# Nanobody variants against a death-on-curing family protein from Acidobacteriota

Target sequence: MADYLTVAEIYRMQHRLIELFGGLPGVRDKGAVEAAVFRPQTGYYNSIEEEAAALMESLANNHGFLDGNKRIAFAAIDVFLRRNGFFIEVEGLEGHAFIVGSMERHEFRFAQILDWIRQHIRPLV

Starting nanobody, numbered sequentially along the chain: EVQLVESGGRLVRTGGSLRLSCAASGFISSINTMGWFRQAPGKEREVVAAIFRKGTFTWHADFVKGRFTISRDNAKNTVYLQMNSLKPEDTAVYYCAARNGGTGTLRESLFAYWGQGTQVTVSS

Computed backbone of the complex, before any changes:
Amino acid sequence: MADYLTVAEIYRMQHRLIELFGGLPGVRDKGAVEAAVFRPQTGYYNSIEEEAAALMESLANNHGFLDGNKRIAFAAIDVFLRRNGFFIEVEGLEGHAFIVGSMERHEFRFAQILDWIRQHIRPLV
Amino acid sequence: EVQLVESGGRLVRTGGSLRLSCAASGFISSINTMGWFRQAPGKEREVVAAIFRKGTFTWHADFVKGRFTISRDNAKNTVYLQMNSLKPEDTAVYYCAARNGGTGTLRESLFAYWGQGTQVTVSS
Repeated sequence: MADYLTVAEIYRMQHRLIELFGGLPGVRDKGAVEAAVFRPQTGYYNSIEEEAAALMESLANNHGFLDGNKRIAFAAIDVFLRRNGFFIEVEGLEGHAFIVGSMERHEFRFAQILDWIRQHIRPLV
Repeated sequence: EVQLVESGGRLVRTGGSLRLSCAASGFISSINTMGWFRQAPGKEREVVAAIFRKGTFTWHADFVKGRFTISRDNAKNTVYLQMNSLKPEDTAVYYCAARNGGTGTLRESLFAYWGQGTQVTVSS
């Protein structure tokens, strides 16, 4: 069983990201944030990559925050994976470029996110 | 409760190939991660490769990438290390290791079960 993120942790992360990068602080839809945070925890998924993909897809696409949904989606899976002994190996803005490009092509869905995670996920050594 | 037995280590020439096997037995249903470690004389033990979730995800250290491949036969509860393009610096005792925890971290202290090791010697 993975060490999952809590809703409180996600709120603190969004607050911090707005301080660093700007945007409107605050929650647009609390239920959407909660659904995103709990989706990985349903027991439906067979791997931590799938759980991370579910978390990322839901945070980015559920529009639970006023601003920063893309940034929180990436930051959340970074924290989630690291607390479980993994990380995503990318340079600086490569993660953001993936999210933006995929959304512009209407391809930011579970399968595409999972494939991207699997290409970049590494264990901590 | 879990027993690991390595086999396949022997003397080979530089450039040769070798396949190591690690047969797992006992209470193996809870094993999440299996890996190969090696220890050369006078050196600390180091992780070579790991296989997660019964073979759905593998990892290899940079110093063996492209040359070694970890794999698993779930029906036989056996993990393999295919070693190609062997070099003298690959000479070491190779250990199979396993754990039941869900962490991805490959620190040797997190592996609960160890085999006795199998010697691989690569000659010039």

All structures and binding effects here are computed estimates that only experiments could confirm.

## The CDR2 and CDR3 loops

In round 1, R53D/W59V/G104S is predicted to reduce affinity sharply compared with the starting design. Originally, the binder's R53 forms a salt bridge with target E49, W59 rests on target P123 and V125, and G104 makes a backbone hydrogen bond with target N84. The variant cannot be placed reliably. Charge repulsion, lost packing or a crowded backbone could each be responsible.

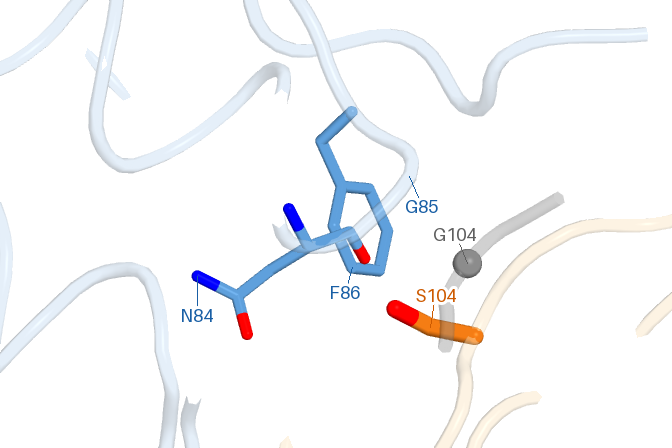
G104S laid onto the earlier pose beside target N84, G85 and F86, with the old side chain gray, the new one orange and target residues blue. The close-ups each come from a single predicted structure, whose polar contacts are dashed; the description keeps to bonds found in a majority of the models.

Carrying G101S in round 2, the binder is expected to attach more firmly. Neither residue at this CDR3 position keeps a lasting contact with the target, so the contacts do not explain the gain, though serine may make the loop less flexible. This variant becomes the current lead.

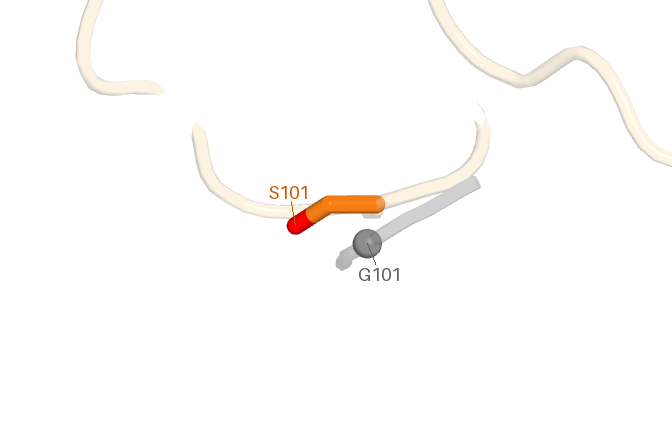
G101S, with no target residue close enough to be drawn.

As a result of R53L/T103S in round 3, much of the predicted affinity is lost. Leucine cannot keep the salt bridge to target E49, while the binder's T103 only grazes target N84, G85 and F86 in the current lead. The variant has no dependable pose, and the two effects cannot be separated.

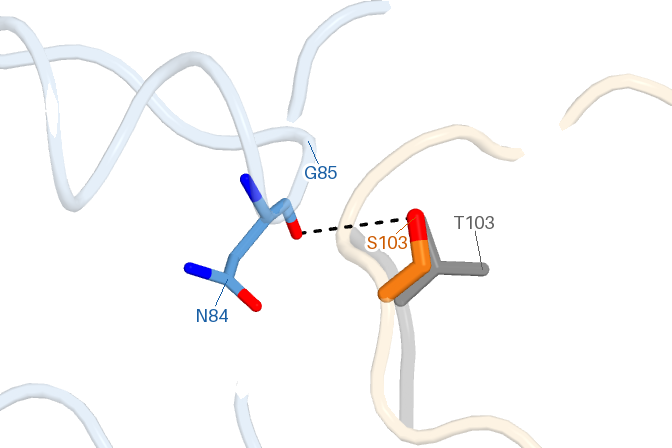
T103S near target N84 and G85.

Round 4 tries F52L alone, and the prediction is a major setback. The binder's F52 lies against target F86 and P123, both in strands, and with leucine no convincing complex forms. A broad, flat ring probably covers these aromatic and proline surfaces better than a smaller branched side chain.

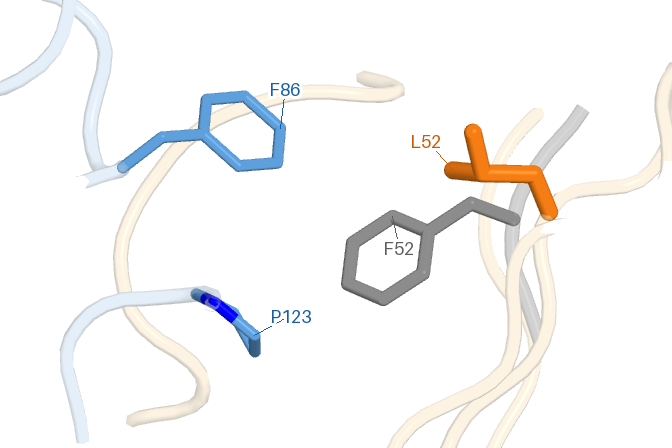
F52L laid onto the earlier pose, beside target F86 and P123.

When R53W/T105I is applied in round 5, binding is expected to weaken. The binder's W53 finds no stable partner to replace the salt bridge with target E49. I105 packs against target G85 where threonine made a backbone hydrogen bond, and the neighbouring L106 loses its backbone bond to target L124. Either the lost charge pair or the disturbed backbone pairing could account for the drop.

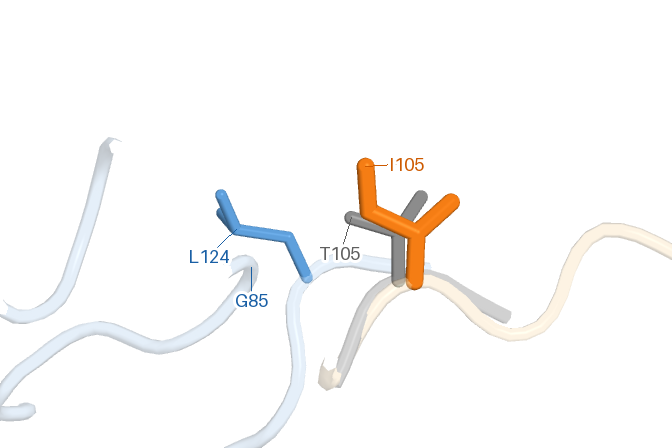
T105I beside target G85 and L124.

## Around target F86 and I121

In round 6, F57L is predicted to reduce affinity compared with the current lead. The binder's F57 spans target F86, I121 and P123, whereas leucine reaches only F86. Poorer coverage of this hydrophobic patch is the likely cost.

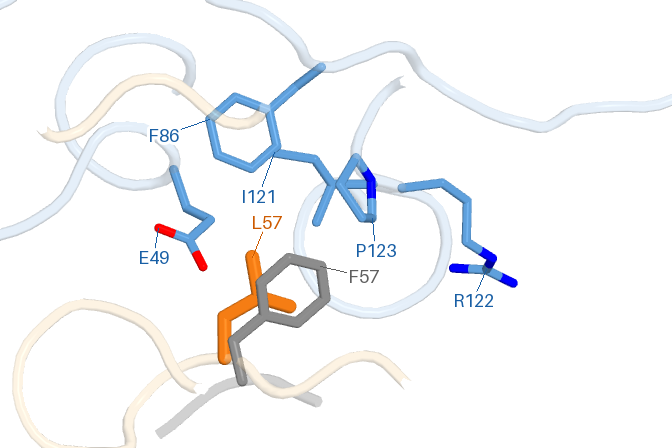
F57L among target E49, F86, I121, R122 and P123.

Carrying R53L/F57M/G102R in round 7, the binder is predicted to attach more firmly. L53 gives up the salt bridge to target E49, but the flexible M57 packs against target E49, F86 and I121. Where G102 only brushed target F86, R102 lies against target M1 and forms a salt bridge with target E51. No single substitution can take the credit, but the E49 bridge appears dispensable in this combination. All three join G101S in the current lead.

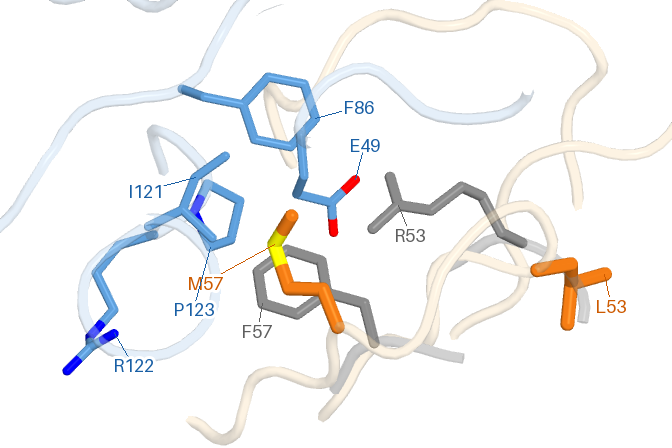
F57M and R53L near target E49, F86, I121 and P123.

With T103L/G104H/L106M in round 8, a large share of the computed affinity is lost. In the current lead, the backbones of G104 and L106 bond to target N84 and L124 respectively, and the leucine side chain meets target P123. The variant finds no reliable placement, perhaps because added bulk holds this CDR3 stretch away from the target backbone.

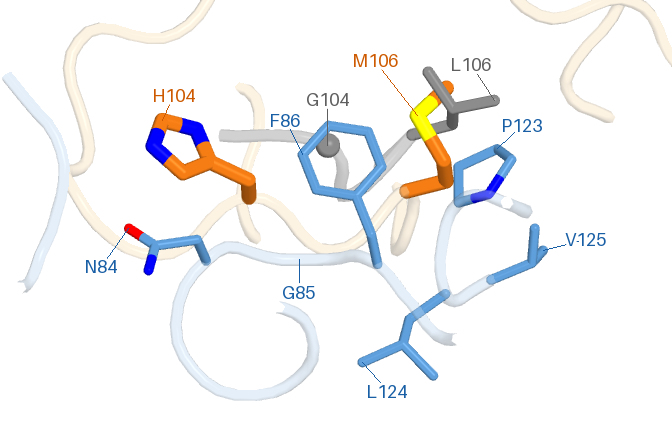
G104H and L106M near target N84, G85, F86, P123 and L124.

Round 9, M57L, is a neutral change in predicted binding. Leucine keeps the packing on target F86 and I121 but loses target E49, while the binder's T56 gains contact with target R118. Unlike in round 6, leucine reaches target I121 and is compared with methionine, which may explain the milder result. The current lead keeps M57.

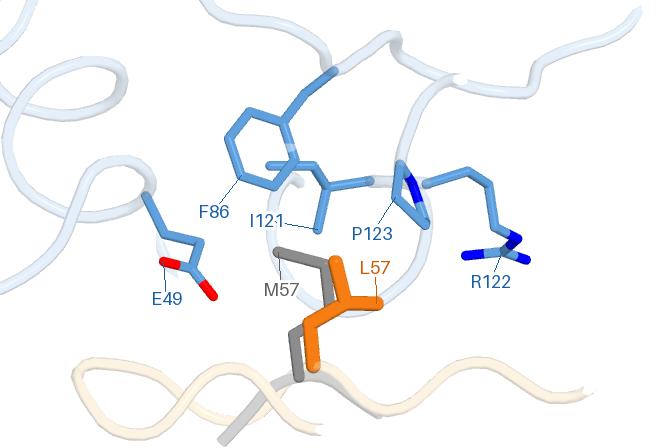
M57L beside target E49, F86, I121 and P123.

## The target's N46 loop and chain ends

When K54R/T56G is applied in round 10, modelled binding strengthens. The binder's K54 only skims target N46 and S47, whereas R54 packs against target N46 and hydrogen-bonds with it, including to its backbone. G56 drops threonine's faint contact with target E49 and R118. Arginine's hydrogen-bond donors may suit this polar loop, and glycine may ease the CDR2 turn, but their shares are unknown. Both enter the current lead.

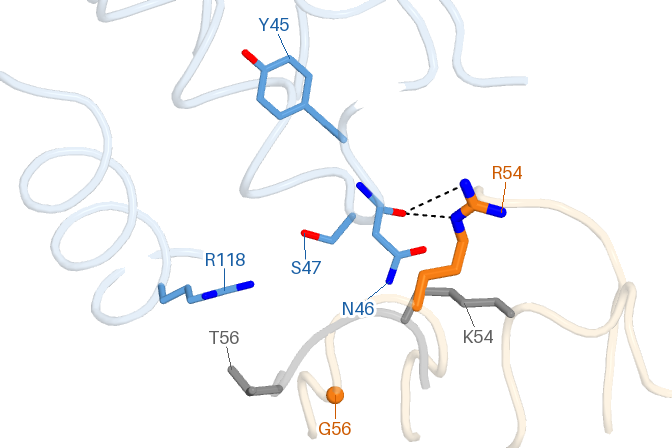
K54R and T56G near target Y45, N46, S47 and R118.

In round 11, W59L is predicted to reduce affinity greatly relative to the current lead. The binder's tryptophan covers target P123 and V125 at the C-terminus, and the leucine variant has no trustworthy pose. Together with the valine in round 1, this suggests that smaller aliphatic side chains cannot replace the wide indole ring.

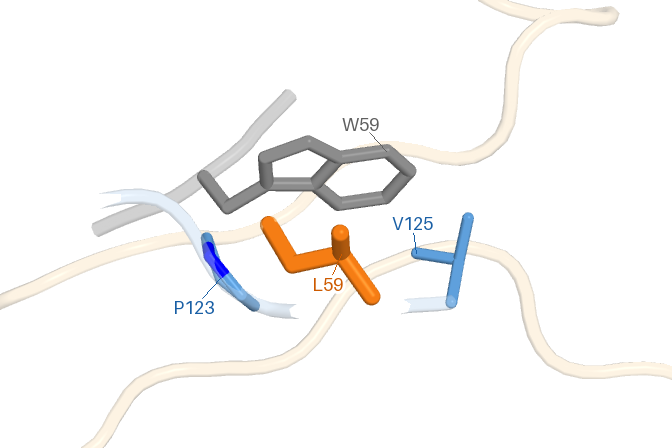
W59L beside target P123 and V125.

Carrying F52W/G55D/L106Y in round 12, the binder is expected to attach far less firmly. Its F52 and L106 both meet target P123, where larger rings may not fit, and aspartate adds a negative charge near target E49. No clear binding geometry emerges to distinguish these possibilities.

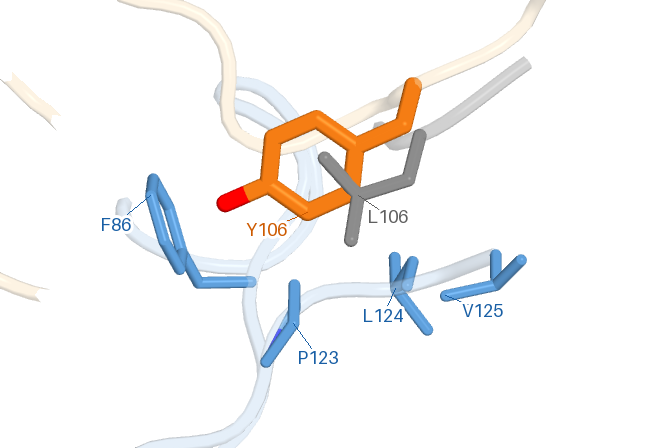
L106Y near target F86, P123, L124 and V125.

As a result of R54Y/R102Y in round 13, predicted affinity falls steeply. Y54 still packs against target N46 but trades its hydrogen bonds there for one to target R118. Y102 spreads over target N46, S47, I48 and E51, replacing the salt bridge with a hydrogen bond. Elsewhere, the binder's T105 loses its backbone bond to target G85, and L106 leaves target P123. The new local packing seems to come at the expense of the wider fit.

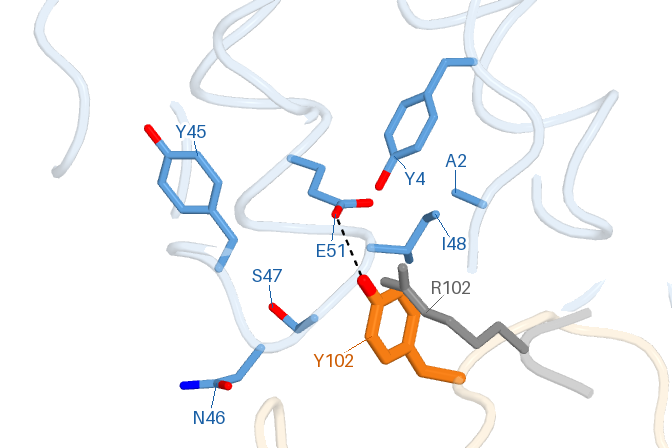
R102Y among target N46, S47, I48 and E51.

The prediction for R102M/G104V in round 14 is a severe setback. Methionine cannot form the salt bridge with target E51, and valine adds a branched side chain where the binder's backbone bonds to target N84. The variant cannot be positioned with any certainty, as with the other combinations that replace G104.

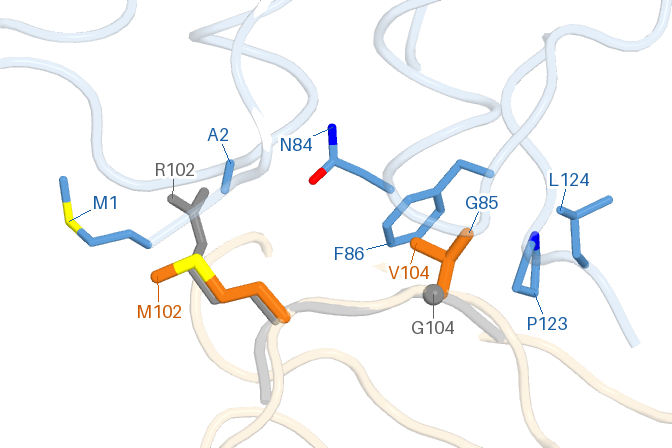
R102M and G104V laid onto the earlier pose, near target M1, N84, G85 and F86.

When R102H is applied in round 15, binding is expected to persist about unchanged. Histidine stays against target M1 and hydrogen-bonds to its backbone, while the binder's R54 takes over the salt bridge with target E51. R54 also shifts a hydrogen bond from target N46 to Y45, and the binder's G55 bonds to the target N46 backbone. This rearrangement may compensate for the missing arginine. The current lead keeps R102.

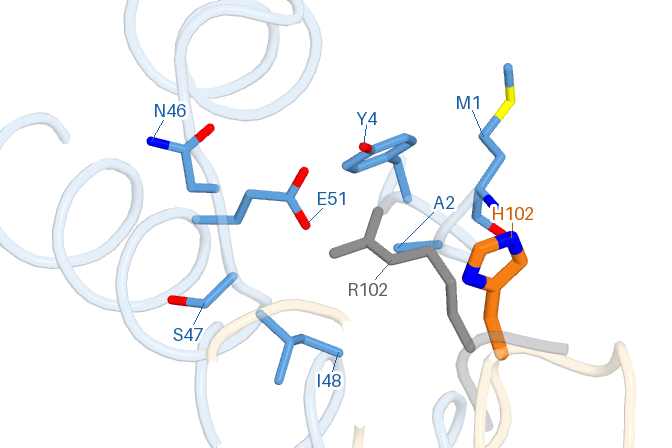
R102H near target M1, A2, N46 and E51.

## The CDR3 backbone and the CDR2 turn

In round 16, M57L/T103S/T105I is predicted to reduce affinity compared with the current lead. L57 loses target E49, S103 remains a marginal contact, and R102 leaves target M1. As in round 5, I105 packs against target G85 without the backbone hydrogen bond. Since M57L alone was neutral in round 9, the CDR3 substitutions are the likelier cause.

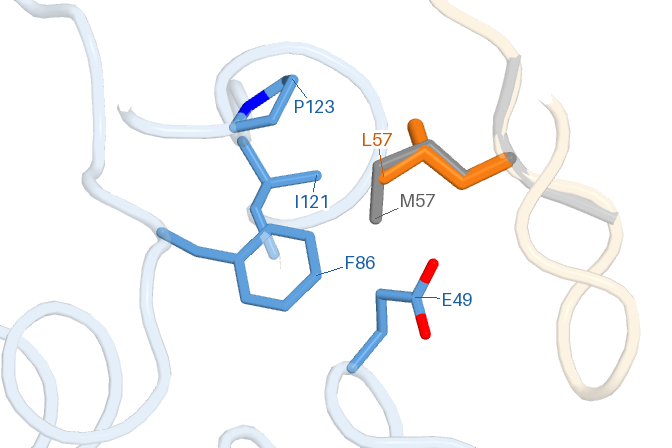
M57L beside target E49, F86, I121 and P123.

Carrying F52I/R99G/T105N in round 17, the binder is predicted to attach much less firmly. It lacks the ring that covered target F86 and P123, and the residue bonded to target G85 is altered, while R99 had no regular target contact to lose. There is no reliable pose, but round 4 suggests that removing F52 could be enough.

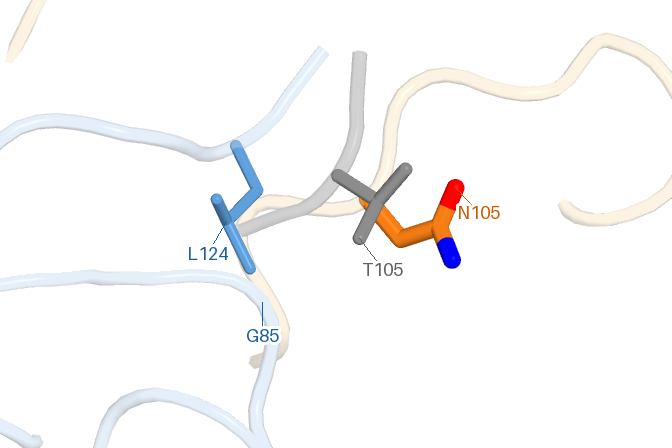
T105N beside target G85 and L124.

With G55T in round 18, much of the computed affinity is lost. Threonine itself makes only glancing contact with target S47, E49 and R118. However, the binder's R54, M57 and R102 stop packing on target N46, E49 and M1 respectively, although R102 picks up target I48. Glycine probably permits a turn shape that positions the surrounding residues.

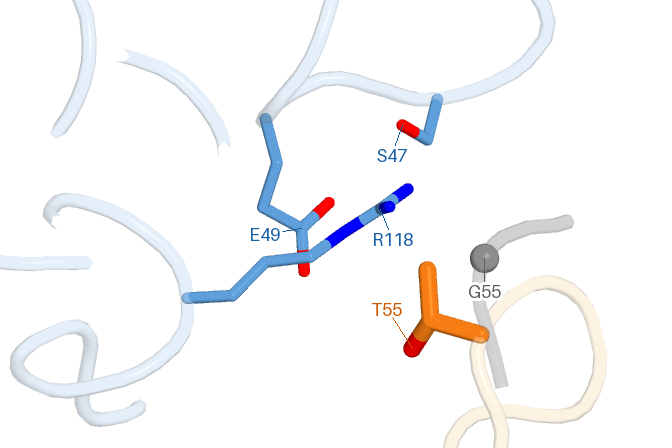
G55T near target S47, E49 and R118.

## The whole interface

The best design is the round 10 variant, which carries R53L/K54R/T56G/F57M/G101S/G102R. It is predicted to bind far better than the starting design, with a confidently modelled interface.

Final sequence: EVQLVESGGRLVRTGGSLRLSCAASGFISSINTMGWFRQAPGKEREVVAAIFLRGGMTWHADFVKGRFTISRDNAKNTVYLQMNSLKPEDTAVYYCAARNSRTGTLRESLFAYWGQGTQVTVSS

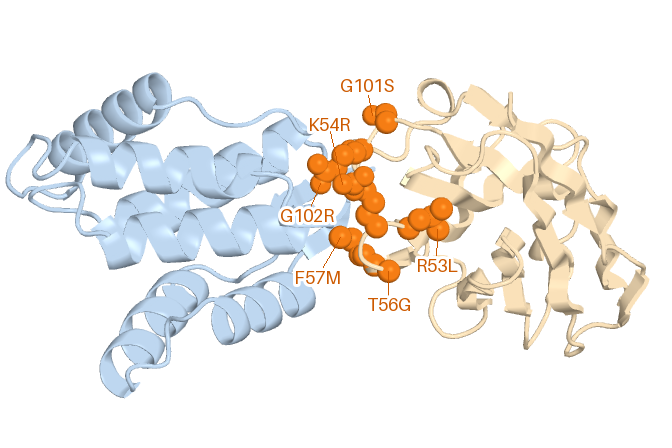
The final complex, with the target pale blue, the binder pale orange and side chains that differ from the start as orange spheres.

The predictions favor a binder that covers target F86, I121, P123 and V125 with well-fitted hydrophobic side chains. The binder's aromatic F52 and W59 have the clearest support, since leucine at either position is very costly. Position 57 accepts methionine or leucine where the side chain reaches both target F86 and I121.

On the polar side, the predictions favor R54 against target N46 and a positive charge within reach of target E51, with arginine or histidine at binder position 102. A salt bridge to target E49 appears optional. Away from direct contact, serine is preferred to glycine at binder position 101.

The binder's G104, T105 and L106 supply backbone hydrogen bonds to target N84, G85 and L124, and are best kept: every variant altering them is predicted to bind worse, though none isolates one position. The predictions also argue against threonine in place of G55, and against tyrosines at binder positions 54 and 102 together.